Scientist: The target is Endodeoxyribonuclease I: MALINKIIIHCAATPNGVRLGQTGKNGKSAAAIIDSWHAARGFRRNINNFIAFNRHLEHIGYHFVIDTDGTVATGRKVGEIGAHCKGQNQGSIGICLVGTDRFTLRQWDALAQLIKDLATQYPHATLHGHREFAAKICPGFDVSEWVDNDFVPLADHVIGELST

The starting binder is a nanobody, numbered sequentially along its chain: QVQLQESGGGLVQPGGSLRLSCSASGSSGILKTMGWYRQALGKQRELVANIYRGGGTIYIDSVKGRFTISRDNAKNMVYLQMNSLKPEDTAVYFCNAISGINIFRRRSDHYWGQGTQVTVSS

Predicted starting complex, target first:
Amino acid sequence: MALINKIIIHCAATPNGVRLGQTGKNGKSAAAIIDSWHAARGFRRNINNFIAFNRHLEHIGYHFVIDTDGTVATGRKVGEIGAHCKGQNQGSIGICLVGTDRFTLRQWDALAQLIKDLATQYPHATLHGHREFAAKICPGFDVSEWVDNDFVPLADHVIGELST
Amino acid sequence: QVQLQESGGGLVQPGGSLRLSCSASGSSGILKTMGWYRQALGKQRELVANIYRGGGTIYIDSVKGRFTISRDNAKNMVYLQMNSLKPEDTAVYFCNAISGINIFRRRSDHYWGQGTQVTVSS
Repeated sequence: MALINKIIIHCAATPNGVRLGQTGKNGKSAAAIIDSWHAARGFRRNINNFIAFNRHLEHIGYHFVIDTDGTVATGRKVGEIGAHCKGQNQGSIGICLVGTDRFTLRQWDALAQLIKDLATQYPHATLHGHREFAAKICPGFDVSEWVDNDFVPLADHVIGELST
Repeated sequence: QVQLQESGGGLVQPGGSLRLSCSASGSSGILKTMGWYRQALGKQRELVANIYRGGGTIYIDSVKGRFTISRDNAKNMVYLQMNSLKPEDTAVYFCNAISGINIFRRRSDHYWGQGTQVTVSS
């Protein structure tokens, strides 16, 4: 029943290359930390949705979060209306990259694989950056440029020494 | 389906100004990005500026502070105000629009105008 027609890429507007999730047995994931930020913004999930999917994430507006180590965490279930892009939340998937405008190779690899998987599931969905819908630099790079670069990471937006 | 028509090019002295305009017609969808590219004789086409439907802008370094891109979404118009023009700005300027992205084909759906000549010469 969920009609998905857009995939929208965001950044967290955090320092480049700085891991958001906490390590260790009691460390919060990047998604859990973003959930607390979205609570402060007044975002809320429907109780039936978070009980059924990610019950401890009551507020997060994104569907996916990609931390600096390339870990992909889920937020809202795909098909649940998000809170990530005013006017565009219905029928969209929100993906958040930890950082601002430079991302690790692991993040780029995870993003490309996630987009490939989602495009297989939602073949009519179009791909977007948040900047297309708001006067922001988010997600810190031009999504159309990345696609035209054959999904190869954009050189000016990579963290690390190794480029392939 | 989308047709782009540029205007406003011409001959100008160094330090002068020109304003380029581009109208988009034939779109049934939302134009994701509009922008200007330029191609000098014997050079590859290069981005000058992009403007997104939400108002965000990107400029190449060589034009920052001198060029301003703007857009009227109601009229499907994009403009490039070019101030403090230099001889190195001489090029054919192309209007560009992106209507969407095709993930399977790994391509953005670009549309191009025919170009307008800008010549900066004393």

Colleague: All structures and outcomes here come from comparing computed models of the complex, not from measurements.

Scientist: Give a verdict on the binder mutation L31D: tighter, looser or the same binding?

Colleague: Much looser, by prediction. Leu31, in CDR1, has no consistent contact with the target, yet with aspartate there the binder cannot be placed reliably. The contacts don't explain this, though leucine may help shape the loop.

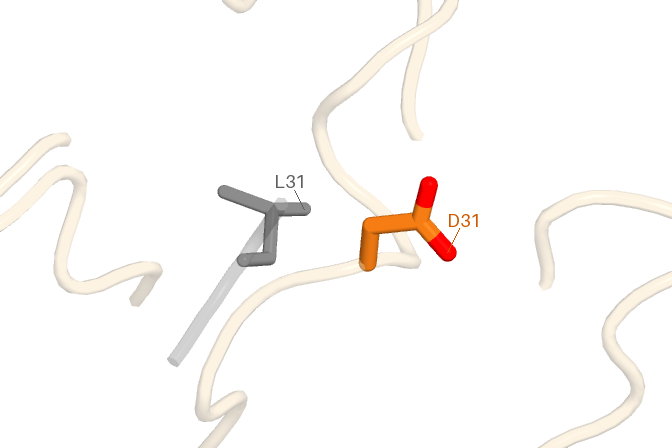
L31D, with no target residue near enough to draw; close-ups show the old side chain gray, the new one orange and target residues blue. Dashes in these pictures mark polar contacts in a single prediction; the description keeps to bonds found in a majority of the models.

Scientist: Does G56Y leave binding better or worse than the starting design?

Colleague: Far better in the model, so it becomes the baseline. In CDR2, Gly56 only grazes the target's Arg131, Ala134 and Ala135. Tyrosine rests against target Arg131, Ala135, Lys136 and Ile137. Its broad ring probably covers surface that glycine leaves unused, outweighing the lost packing between binder Tyr52 and target Asp142.

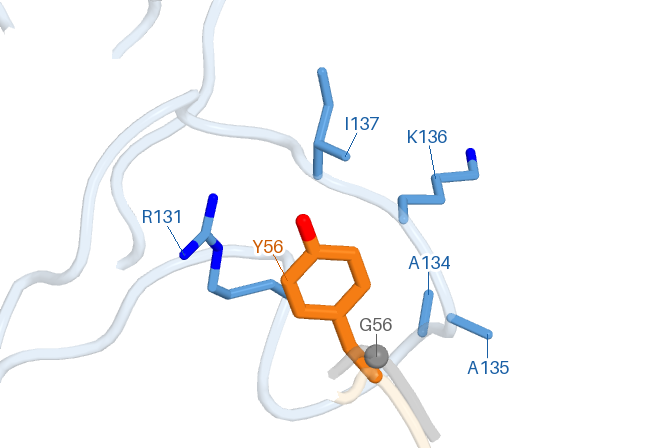
G56Y beside target Arg131, Ala134, Ala135, Lys136 and Ile137.

Scientist: After S108I, does the binder hold the target more or less avidly?

Colleague: Far less avidly, the prediction suggests. Ser108, in CDR3, hydrogen-bonds to target Asp148 and the backbone of target Ser144. With isoleucine, no dependable binding arrangement emerges, plausibly because a bulky hydrocarbon replaces a small hydroxyl in a polar spot.

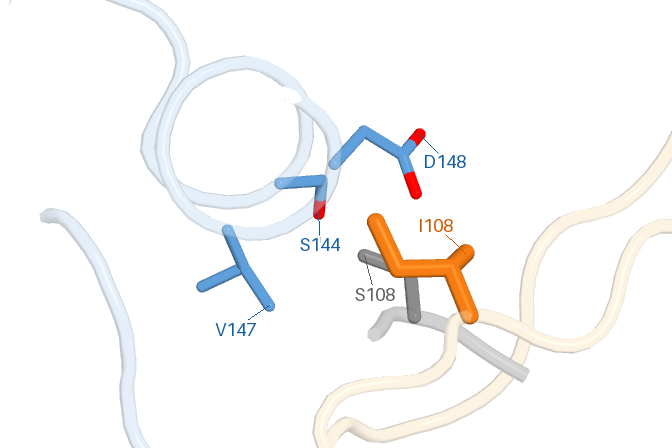
S108I near target Ser144, Val147 and Asp148.

Scientist: Is I101F harmful or helpful?

Colleague: Very harmful, as modelled. Ile101 in CDR3 nestles against the target's Leu127, Val143, Ser144 and Val147. Phenylalanine is also hydrophobic, but leaves the binder's placement uncertain. Its larger, flat ring may not fit where the branched chain does.

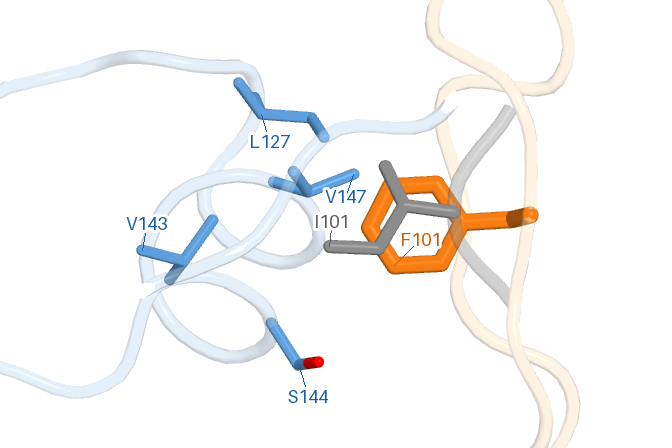
I101F among target Leu127, Val143, Ser144 and Val147.

Scientist: Quick question: does Y52T make it bind better?

Colleague: Yes, predicted binding goes up. Tyr52 in CDR2 lies against target Arg131 and Glu132 and hydrogen-bonds to target Asp142. Threonine keeps that packing and bonds to the Arg131 backbone instead, so a hydroxyl on a shorter side chain seems to suit this site. The baseline now carries G56Y and Y52T.

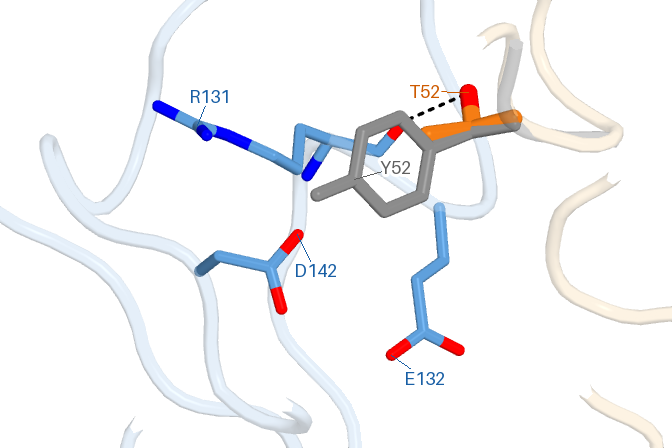
Y52T with target Arg131, Glu132 and Asp142.

Scientist: What's the verdict on R106F: tighter, looser or the same?

Colleague: Much looser, as computed. Arg106 in CDR3 forms a salt bridge with target Asp150, bonds to its backbone, and leans on both it and Phe151. Phenylalanine retains only the Phe151 contact. Elsewhere the binder gains backbone bonds to target Ala125 and Leu127 but loses other contacts, including its Lys32 bond to target His128. The missing charge pair is a likely cause.

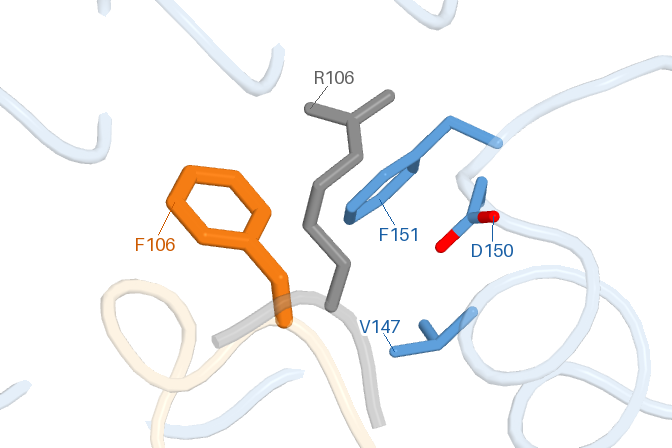
R106F beside target Val147, Asp150 and Phe151.

Scientist: Tell me whether R106Y binds better or worse than the baseline.

Colleague: Far worse, by prediction, and without a trustworthy model of the complex. Tyrosine can donate a hydrogen bond, but like phenylalanine it lacks a positive charge to pair with target Asp150, which may explain both results.

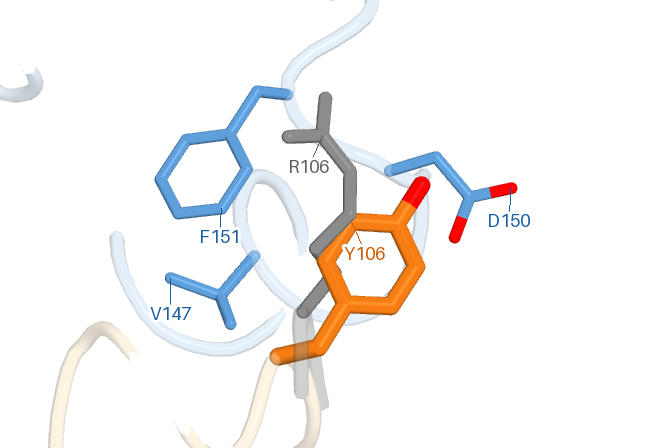
R106Y beside target Val147, Asp150 and Phe151.

Scientist: With G54T, is binding more or less avid?

Colleague: Much less avid, the model indicates. Gly54 in CDR2 makes backbone-to-backbone hydrogen bonds with target Glu132 and Ala135, whereas the threonine variant has no convincing placement. So close an approach may require glycine's small size or its unusual backbone angles.

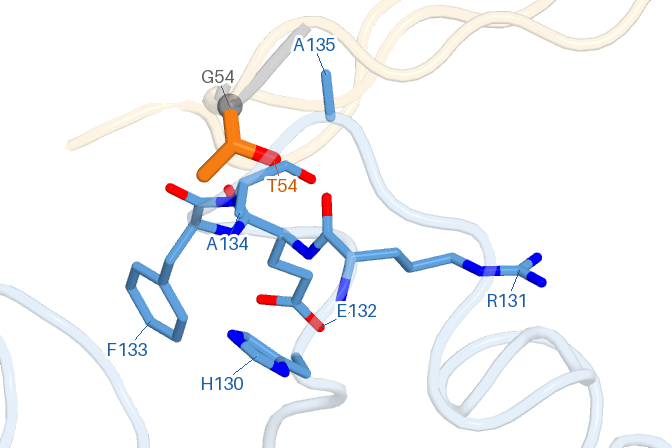
G54T laid onto the baseline's pose, with target His130 through Ala135.

Scientist: Does G55I help or harm?

Colleague: It harms predicted binding greatly. Glycine and isoleucine both merely brush target Ala135, while binder Lys32 loses its bond to target His128. The local contacts don't account for the drop; perhaps CDR2 needs glycine to turn here.

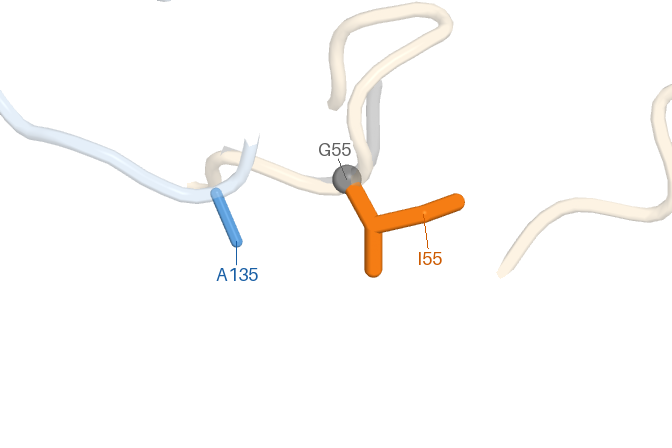
G55I next to target Ala135.

Scientist: Does N102S improve binding?

Colleague: No, it is expected to bind far worse. Asn102 in CDR3 skims target Val147, while serine skims target Pro123, Ala125 and Thr126. The binder's Lys32, Arg53 and Tyr56 also lose interactions with target His128, Phe133 and Ala135, respectively. Asparagine may therefore help position the loop despite making little contact itself.

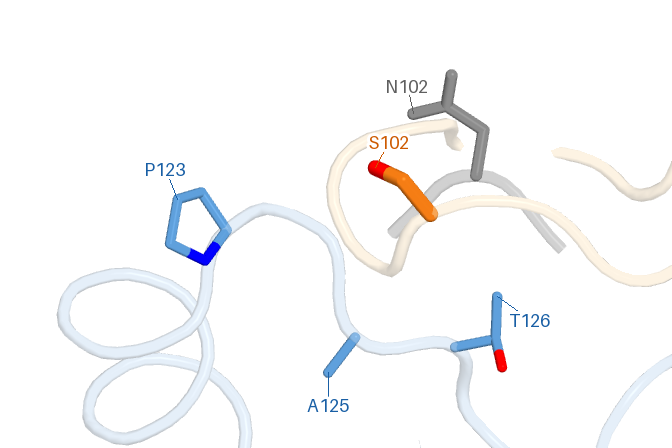
N102S near target Pro123, Ala125 and Thr126.

Scientist: Your verdict on I103L: tighter, looser or unchanged?

Colleague: Far looser in the prediction. Ile103 in CDR3 sits on a hydrophobic patch formed by target Ile115, Ala119 and Leu127. Leucine misses Ile115, and other contacts go too, including binder Phe104 against target Ala119. The two side chains are the same size, so where they branch appears to matter.

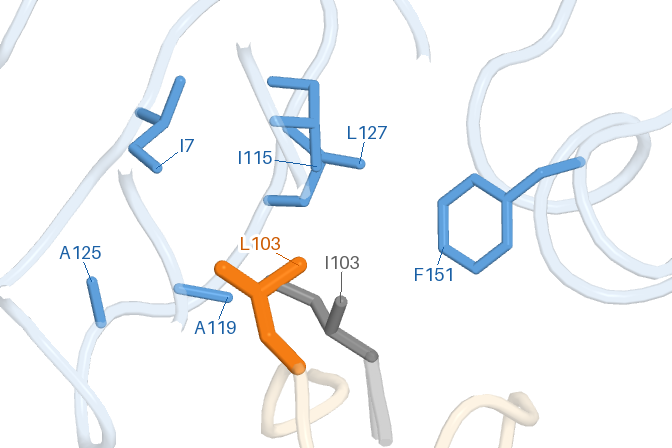
I103L with nearby target residues including Ile115, Ala119 and Leu127.

Scientist: Is F104A better or worse than the baseline?

Colleague: Much worse, as modelled. Phe104 in CDR3 rests on target Ala119, whereas alanine only just reaches target Pro123. Binder Ile103 picks up contacts with target Ala125, but binder Ile101 and Arg53 lose their packing on target Leu127 and Phe133. The ring may help seat the whole loop.

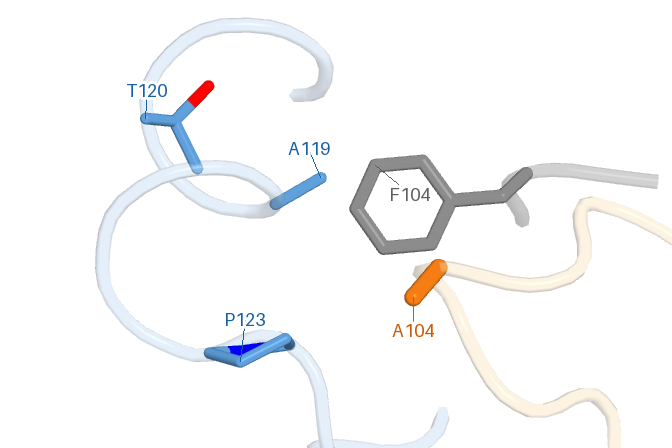
F104A near target Ala119, Thr120 and Pro123.

Scientist: After G100P, does it bind more or less avidly?

Colleague: Far less avidly, by prediction. Gly100 in CDR3 has no lasting target contact, and proline adds packing against target Thr126 and His128. However, binder Lys32 trades its bonds to target Leu127 and His128 for one to Ser144, and binder Ile101 comes off Leu127. Proline's rigid backbone probably disturbs more than its new contacts repay.

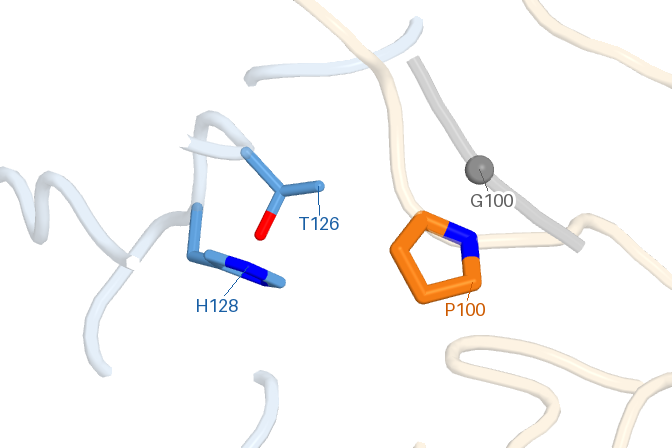
G100P beside target Thr126 and His128.

Scientist: Is S108E harmful or helpful?

Colleague: Strongly harmful in the model, leaving no reliable binding geometry. Glutamate would bring a negative charge close to target Asp148, serine's hydrogen-bond partner. Since uncharged isoleucine also fares badly, extra bulk or the missing hydroxyl may be the shared problem.

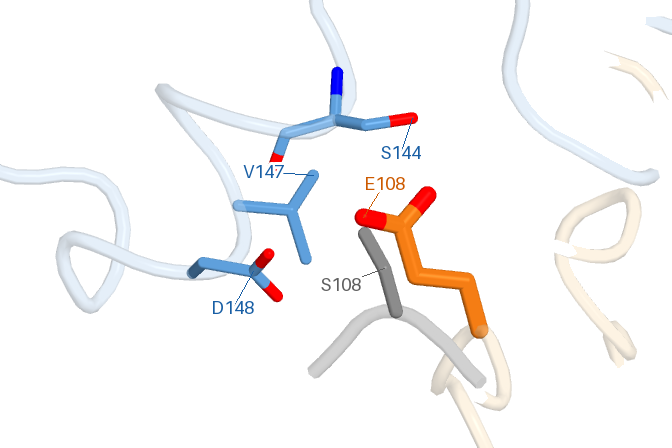
S108E laid onto the baseline's pose, with target Ser144, Val147 and Asp148.

Scientist: Does T52D make it bind better?

Colleague: No, computed binding is far worse. Thr52 bonds to the backbone of target Arg131 and fits against Arg131 and Glu132, but the aspartate variant cannot be positioned with confidence. Its carboxylate lacks threonine's hydrogen-bond donor and may repel Glu132.

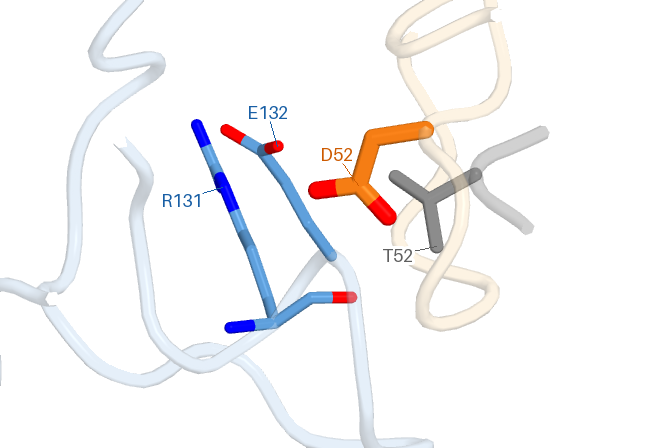
T52D with target Arg131 and Glu132.

Scientist: Give a verdict on T52S: tighter, looser or the same?

Colleague: Much looser, the model predicts. Serine keeps the bond to the target's Arg131 backbone but loses the packing against Arg131 and Glu132, and binder Lys32, Arg53 and Ile101 lose contacts too. Threonine's methyl group seems to supply a snug fit that the hydroxyl alone cannot.

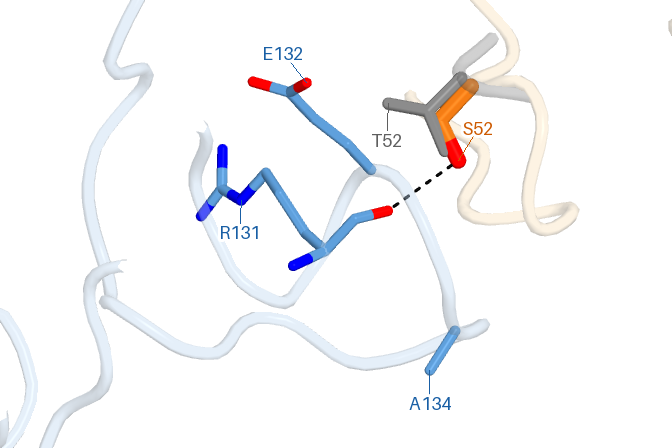
T52S with target Arg131, Glu132 and Ala134.

Scientist: Which design is best overall?

Colleague: The one carrying G56Y and Y52T. It is predicted to bind far better than the start, with moderate confidence in the modelled interface. Its sequence is: QVQLQESGGGLVQPGGSLRLSCSASGSSGILKTMGWYRQALGKQRELVANITRGGYTIYIDSVKGRFTISRDNAKNMVYLQMNSLKPEDTAVYFCNAISGINIFRRRSDHYWGQGTQVTVSS

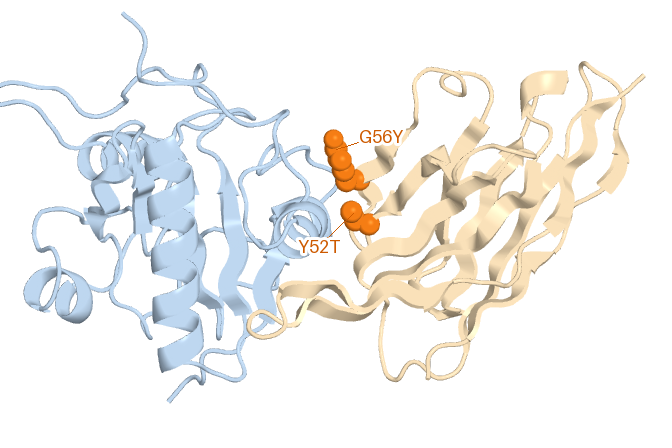
The whole final complex, with the target pale blue, the binder pale orange, and the Y52T and G56Y side chains as orange spheres.

Scientist: So what does this target want from a binder?

Colleague: In CDR2, the predictions favor a close fit along target Arg131 to Ile137. That means a broad tyrosine ring at binder position 56, threonine at 52 for both packing and hydrogen bonding, and glycines at 54 and 55.

In CDR3, they favor hydrophobic side chains of particular shapes, with Ile101, Ile103 and Phe104 covering the target surface around Ile115, Ala119, Leu127 and Val147. Beside these, they favor the binder's positive Arg106 against target Asp150 and its small, polar Ser108 against target Asp148. Binder Lys32 in CDR1 pairs with target Glu132, and its bond to target His128 disappears in many poorer variants, though no step tests it directly.

They disfavor acidic residues at binder positions 31, 52 and 108, aromatic rings at 101 and 106, bulk at 54, 55 and 108, and trimming Phe104 to alanine. Even conservative swaps such as I103L and T52S cost predicted binding, as do the mutations at Gly100 and Asn102, which hardly meet the target but may hold their loop in shape.